A tyrosine that opens a run of three aromatic residues, on a strand next to a helix, is the landmark of this site. The target is a WGR domain-containing protein from Micromonosporaceae, possibly a single domain of it, and the binder is an antibody Fv.

Target: MGRVEHWFNRSYRAGRRDVYLLRTPTGWQVVGREGGSGGREVTYYFDDEAEARRMVQAMKDAVPAHLGNWALMPQPPGR

Starting design: VH: EVQLQQSGAELVRPGSSVKISCKGSGYFDPVFAFNWVKQRPGQGLEWIGQISLEDGSTNYNGKFKGKATLTADKSSSTAYMQLSSLTSEDSAVYFCASSVSSKIRLLQFWGQGTSVTVSS VL: DIVLTQSPASLTVSLGQRATISCRASESLLYNGRNRLHWYQQKPGQPPKLLIYRASNLDSGIPARFSGSGSRTDFTLTINPVEADDVATYYCQQSLKSPVTFGGGTKLEIK

Predicted structure:
Amino acid sequence: MGRVEHWFNRSYRAGRRDVYLLRTPTGWQVVGREGGSGGREVTYYFDDEAEARRMVQAMKDAVPAHLGNWALMPQPPGR
Amino acid sequence: EVQLQQSGAELVRPGSSVKISCKGSGYFDPVFAFNWVKQRPGQGLEWIGQISLEDGSTNYNGKFKGKATLTADKSSSTAYMQLSSLTSEDSAVYFCASSVSSKIRLLQFWGQGTSVTVSS
Amino acid sequence: DIVLTQSPASLTVSLGQRATISCRASESLLYNGRNRLHWYQQKPGQPPKLLIYRASNLDSGIPARFSGSGSRTDFTLTINPVEADDVATYYCQQSLKSPVTFGGGTKLEIK
Repeated sequence: MGRVEHWFNRSYRAGRRDVYLLRTPTGWQVVGREGGSGGREVTYYFDDEAEARRMVQAMKDAVPAHLGNWALMPQPPGR
Repeated sequence: EVQLQQSGAELVRPGSSVKISCKGSGYFDPVFAFNWVKQRPGQGLEWIGQISLEDGSTNYNGKFKGKATLTADKSSSTAYMQLSSLTSEDSAVYFCASSVSSKIRLLQFWGQGTSVTVSS
Repeated sequence: DIVLTQSPASLTVSLGQRATISCRASESLLYNGRNRLHWYQQKPGQPPKLLIYRASNLDSGIPARFSGSGSRTDFTLTINPVEADDVATYYCQQSLKSPVTFGGGTKLEIK
């Protein structure tokens, strides 16, 4: 299981949002995190990649316009 | 965490109608479909139907067709259920629950429930 | 409609013991290699809470003492060890066909 994508909205503290797309042995997950490390998380479960990617886009579109400056984060170094 | 906030308890007379609401909250928690579930006192769970926020489409349990009418306001992430021609059989707690699409009916997040009491 | 039959209707166990709850479906819930069967916990005065999705996958934040097993028509929820916080009614739910249906519930008590 592994992280396929990580989106960061380039906002900090309470305004920070992260969206993760994960491949798992049983399918796909999308994780939304509010407020950075230790912040509130929500996880959605999908059978296929296309539905998971629709959720990634929906999460990105759901934030207020001033929080919607999304960047695709690079993969972690070393693996 | 996803929060679904439902409207407050209702005390109504037989033959009337009632409209209850369920609002999704959080910038992060897109709700693609709202589902409604009935639970009478001391009884199990009964699915009423769902409404998609994407296109407004509805899918009803045939037992509730004509009894329940589902509507939604996409801009406010709010779903509504109207119950018509109320009888004592309609006295129950009504939950809303979210699912990620109209095709995937995993009821992942739930509202607190709205008590409806039909009293003569 | 797909009928889900839970057994037992109620169950009393001692703290630290194993609780086993059965759900039987009137037709196979297996579709595209995945069982469309889910488990919920409901405590008095609260909404249902998702425990397990697609027969055997724990929802985020659910303790590992909850597990699900089974396939097609026969499914089991296992709680081991049972803790005081587990006093609740447990429901299975199928998502294969409309209308969505639930099992009749199993009430777990501690003694």

Every structure and binding effect here is computed, so however plausible, none has been measured. Binder residues carry HC (heavy chain) or LC (light chain), numbered sequentially along each, and unprefixed residues, such as that tyrosine, Y44, are the target's. Each mutant is built on the running best, initially the starting design, and replaces it only by improving on it.

## Mutant 1: CDR-H1 and CDR-L2

Q: What does HC F28N/LC S60Y do?

A: Predicted affinity decreases. HC F28 had packed against R17, D18, V19, G32, R33 and W70, while LC S60 made a backbone hydrogen bond with Y45. The mutant has no reliable pose, so the loss of the aromatic ring is only a suspected cause.

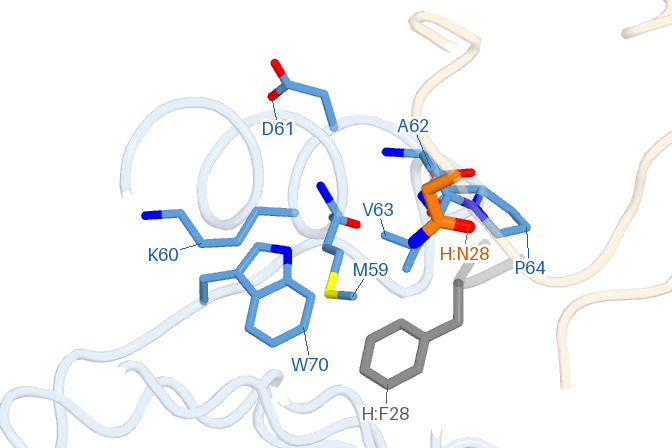
HC F28N laid onto the earlier pose near M59, V63 and W70, with the old side chain gray, the new one orange and target residues blue. Only one of the repeated predictions is pictured each time, with dashes for its possible hydrogen bonds; only those that persist from model to model count as bonds in the text.

## Mutant 2: two phenylalanines

Q: How does HC F28Y/F32A fare?

A: It lowers predicted affinity. Position 28 gains a hydroxyl, and position 32 loses the ring that lay against helix residues M55 and A58. Either could matter, and the pose is too uncertain to tell.

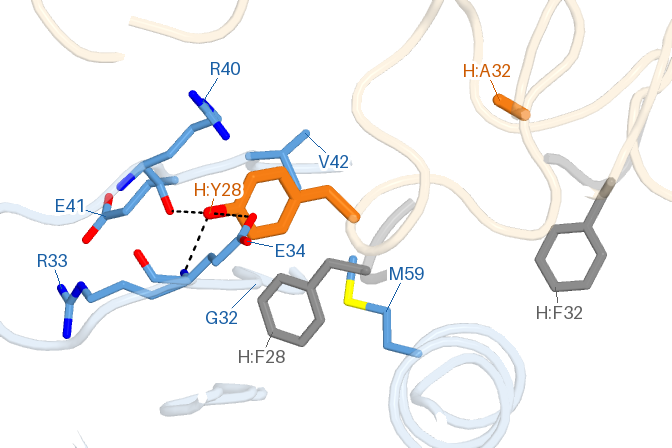
HC F28Y/F32A with G32, R33, V42 and M59.

## Mutant 3: both chains

Q: What comes of HC Y27F/LC N57D/S60F?

A: Predicted affinity stays about level. HC Y27 touched V63 and P64, whereas phenylalanine settles among R17, V19, G32, R33, M59, V63 and W70. LC D57 only grazes T26, which the asparagine packed against, and LC F60 keeps the backbone bond with Y45. Gains and losses may be cancelling.

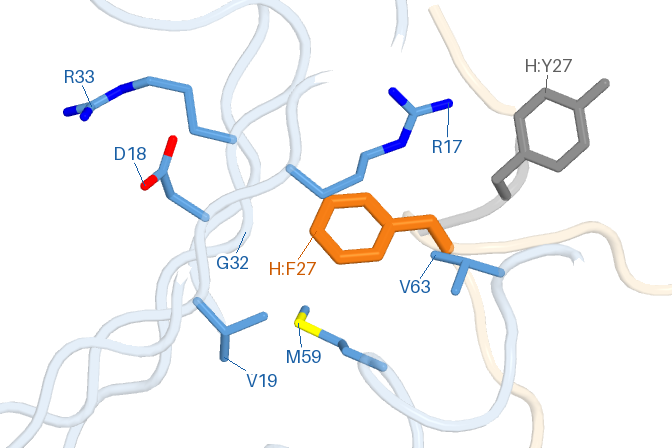
HC Y27F with R17, V19, M59 and V63.

## Mutant 4: one hydroxyl

Q: And HC Y27F alone?

A: Predicted affinity increases, giving a new running best. The ring again lies among V19, M59, V63 and their neighbours, a largely nonpolar pocket where a hydroxyl would probably be costly to bury. HC F28 moves from R17, V19 and G32 toward R40, E41 and V42. By comparison, the LC pair in mutant 3 appears to have offset this benefit.

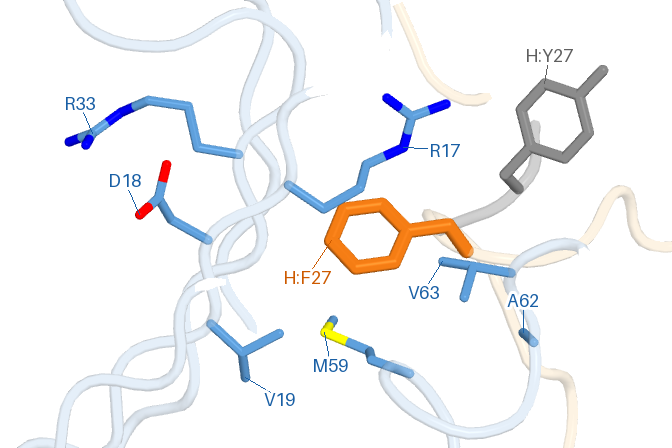
HC Y27F beside V19, R33, M59 and V63.

## Mutant 5: aliphatic side chains

Q: What happens with HC G26A/F27M/F28L?

A: Predicted affinity drops. HC M27 retains only R17 and V63, suggesting that a flexible chain fills the pocket less well than a ring. HC L28 keeps much of the phenylalanine's packing, and HC A26, like the glycine, merely brushes A62.

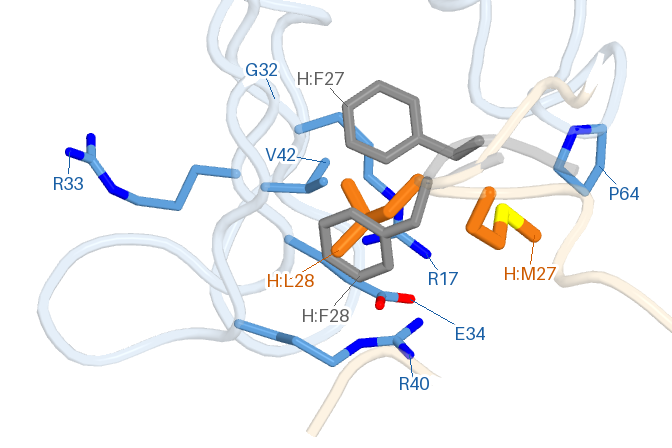
HC F27M/F28L with R17, R33, R40 and V42.

## Mutant 6: glycine and asparagine

Q: Where does HC F28G/LC S60N land?

A: Below the running best in predicted affinity. Glycine gives up the packing on R33, E34 and R40 through V42, and HC P30 loses the helix at M55, A58 and M59. LC N60 preserves the backbone bond with Y45, so the missing ring is the likelier cause.

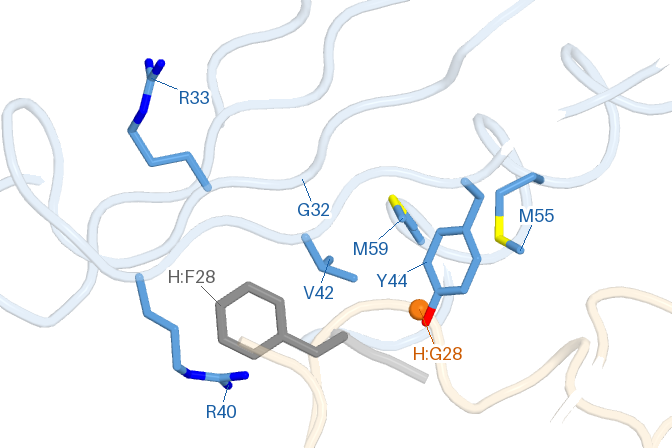
HC F28G with R33, V42, Y44 and M55.

## Mutant 7: two heavy-chain loops

Q: What is the effect of HC F28Y/I104S/L106V?

A: Predicted affinity decreases sharply, and no dependable pose emerges. In CDR-H3, HC I104 and HC L106 had only skimmed E51 and Y45. Suspicion therefore falls on the well-packed HC F28, though the other substitutions could disturb their loop.

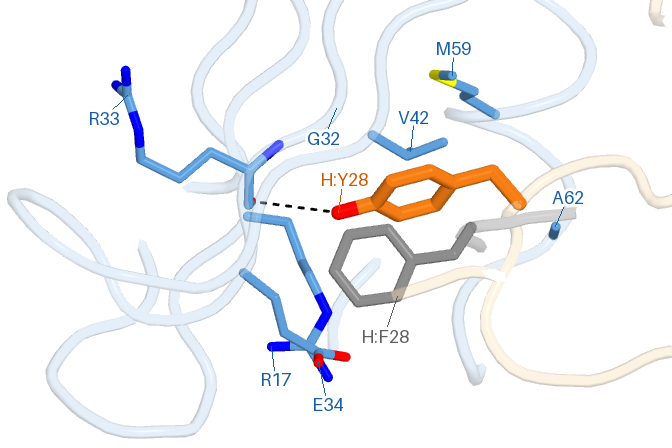
HC F28Y with R33, E34 and V42.

## Mutant 8: leucine and glutamate

Q: How about HC G26L/LC R54E?

A: There is a large decrease in predicted affinity. LC R54 had formed a salt bridge with D47 and a hydrogen bond to the T26 backbone, so glutamate would plausibly be repelled. Leucine might also strain CDR-H1, where glycine hardly touched A62. Without a trustworthy pose, both remain guesses.

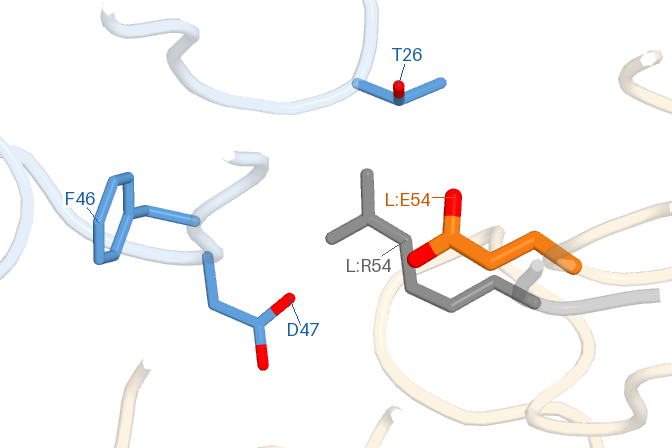
LC R54E with T26, F46 and D47.

## Mutant 9: one methyl group

Q: What does HC I104V change?

A: Predicted affinity is essentially unchanged, and the running best stands. Both side chains make only glancing contact with E51, so the extra methyl seems to contribute little.

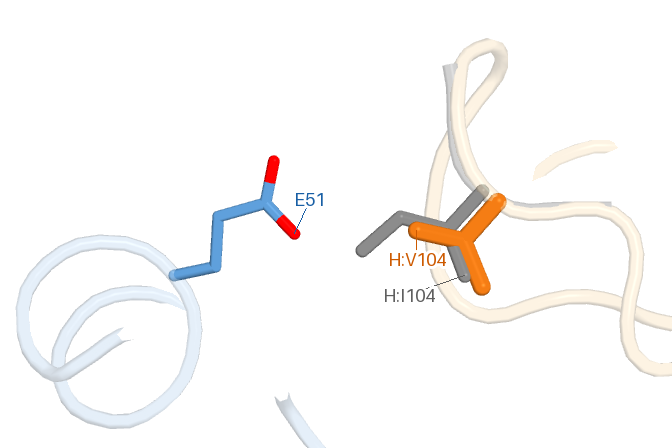
HC I104V beside E51.

## Mutant 10: three heavy-chain loops

Q: How does HC G26F/E54V/L106D turn out?

A: Predicted affinity decreases. HC F26 reaches Y44, but the pose shifts, and HC F27 trades R17, V19 and M59 for E34, R40 and E41. In CDR-H2, valine forfeits the salt bridge from HC E54 to target R54, while HC D106 loses a faint touch on Y45. The new contact apparently cannot cover these losses.

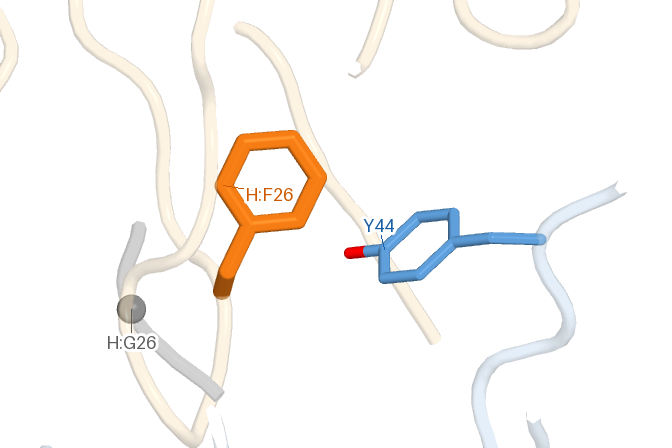
HC G26F near Y44, with the old binder laid onto the new pose.

## Mutant 11: the end of CDR-H3

Q: What follows from HC F109Y?

A: A decrease in predicted affinity. The phenylalanine rested on V42 and Y44, but tyrosine scarcely reaches Y44. HC F32 also loses M55 and A58, and HC F28 loses R33, suggesting that the hydroxyl fits poorly and unsettles the wider interface.

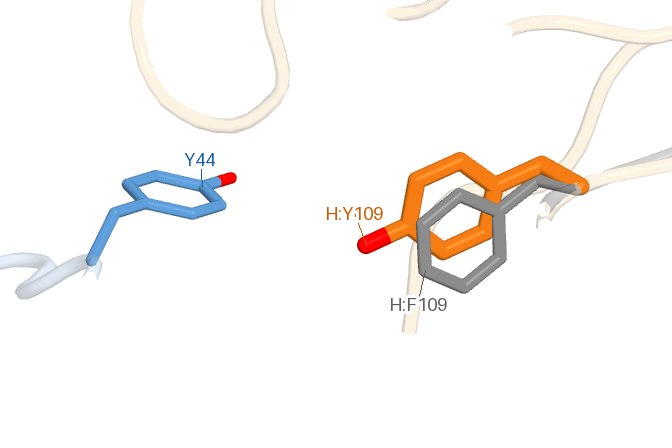
HC F109Y near Y44, with the old binder laid onto the new pose.

## Mutant 12: CDR-L1

Q: How does LC R34I compare?

A: Predicted affinity falls. Arginine made a salt bridge with D47 and hydrogen bonds to the backbones of T26 and D47. Isoleucine can do neither and just brushes T26. HC L106 gains packing on Y45 and LC Y53 a hydrogen bond to Q29, apparently too little to compensate.

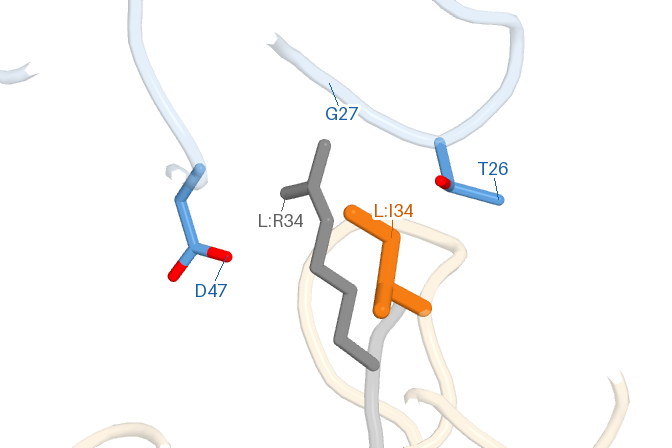
LC R34I with T26, G27 and D47.

## Mutant 13: loops and framework

Q: What results from HC F28V/LC Y53M/N57T?

A: Predicted affinity decreases steeply. Two rings disappear: HC F28 from the R40 to V42 stretch, and framework residue LC Y53 from Y45. LC N57 had only a marginal contact with T26. Lost aromatic packing is a reasonable explanation, but there is no credible pose to check it against.

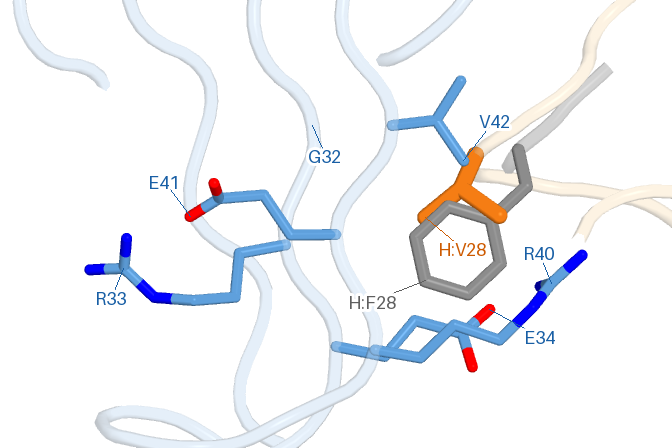
HC F28V with R33, R40, E41 and V42.

## Mutant 14: tyrosine and arginine

Q: What does HC F27Y/K103R bring?

A: Lower predicted affinity. In CDR-H3, HC R103 forms salt bridges with D48 and E51, where lysine barely reached E51. However, HC Y27 keeps only R17 and V63, and HC F28 slips off R40 and E41. Together with mutant 4, this suggests that filling the pocket matters more than the added charge pairing.

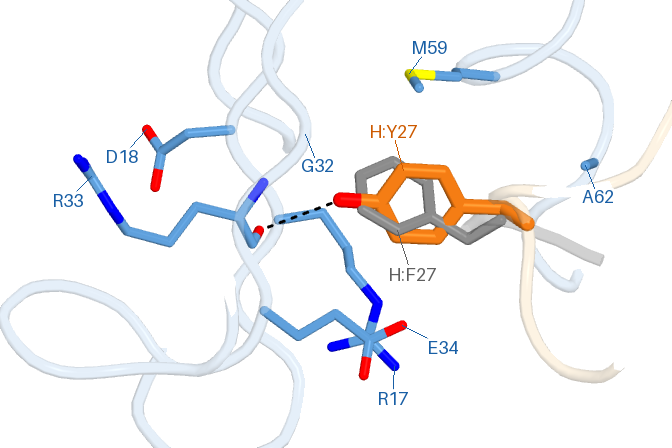
HC F27Y with R17, R33, M59 and A62.

## Mutant 15: three light-chain loops

Q: How does LC R36Y/D59H/S95G perform?

A: Predicted affinity increases, and this becomes the running best. LC Y36 replaces a salt bridge to D47 with a hydrogen bond and packing, perhaps affordable because LC R34 and LC R54 already pair with that charge. LC H59 packs on and hydrogen-bonds to Y45 as aspartate did, and position 95 has no stable contact either way. Elsewhere, HC S101 gains F46, and HC K103 packs on E51 and forms a salt bridge with D48. No single substitution can be credited.

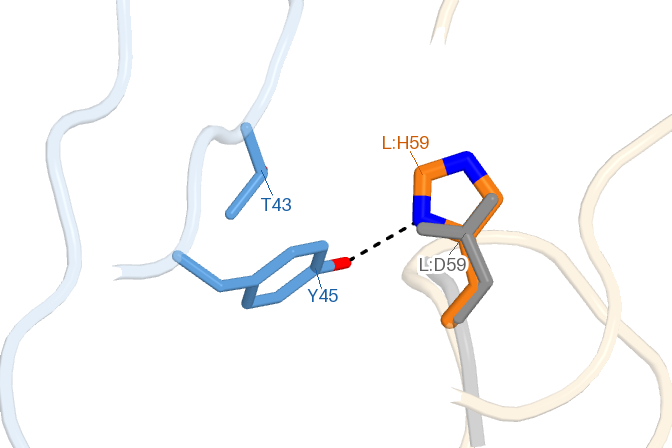
LC D59H with T43 and Y45.

## Mutant 16: CDR-H1 and CDR-H3

Q: What happens with HC P30F/S99Q?

A: Predicted affinity rises, and both substitutions join the running best. Proline touched M55, A58 and M59, while phenylalanine spans Y44, M55, A58 and A62 and makes a backbone hydrogen bond with Y44. Another such bond passes from HC F28 to HC F27, and HC S102 gains hydrogen bonds to E51, although HC V2 loses V42 and HC Q108 loses its packing on Y44. A ring bridging strand and helix is an appealing explanation, but HC Q99, despite having no steady contact, could help indirectly.

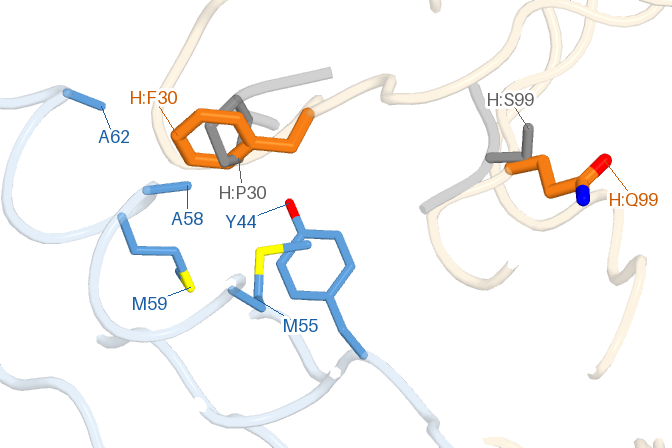
HC P30F/S99Q with Y44, M55, A58 and A62.

## The resulting design

The best design overall carries HC Y27F/P30F/S99Q and LC R36Y/D59H/S95G. Its predicted affinity is far above the start, with moderate confidence in the modelled interface.

Final design: VH: EVQLQQSGAELVRPGSSVKISCKGSGFFDFVFAFNWVKQRPGQGLEWIGQISLEDGSTNYNGKFKGKATLTADKSSSTAYMQLSSLTSEDSAVYFCASQVSSKIRLLQFWGQGTSVTVSS VL: DIVLTQSPASLTVSLGQRATISCRASESLLYNGRNYLHWYQQKPGQPPKLLIYRASNLHSGIPARFSGSGSRTDFTLTINPVEADDVATYYCQQGLKSPVTFGGGTKLEIK

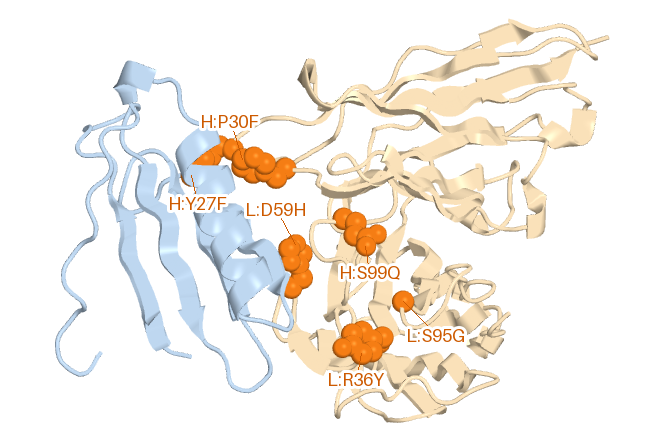
The whole final complex, with the target pale blue, the binder pale orange and side chains that differ from the start as orange spheres.

## What this target wants

The predictions favor phenylalanines across the target's nonpolar face: HC F27 in the pocket at V19, M59 and V63, HC F28 along R40 to V42, HC F30 and HC F32 against the helix, and HC F109 on V42 and Y44. The evidence is cleanest at HC 27 and 109, where tyrosine alone does worse. Every mutant replacing HC F28 also lost ground, though always with other substitutions.

Around T26 and D47, they favor positive charges and hydrogen-bond donors, notably LC R34 and probably LC R54, with tyrosine accommodated at LC 36. LC Y53 and LC H59 cover Y45, while polar CDR-H3 residues meet D48 and E51.

The predictions argue against adding hydroxyls to the packed rings, shrinking those rings, placing a nonpolar or acidic residue where those two arginines meet D47, or accepting a new contact that pulls HC F27 from its pocket.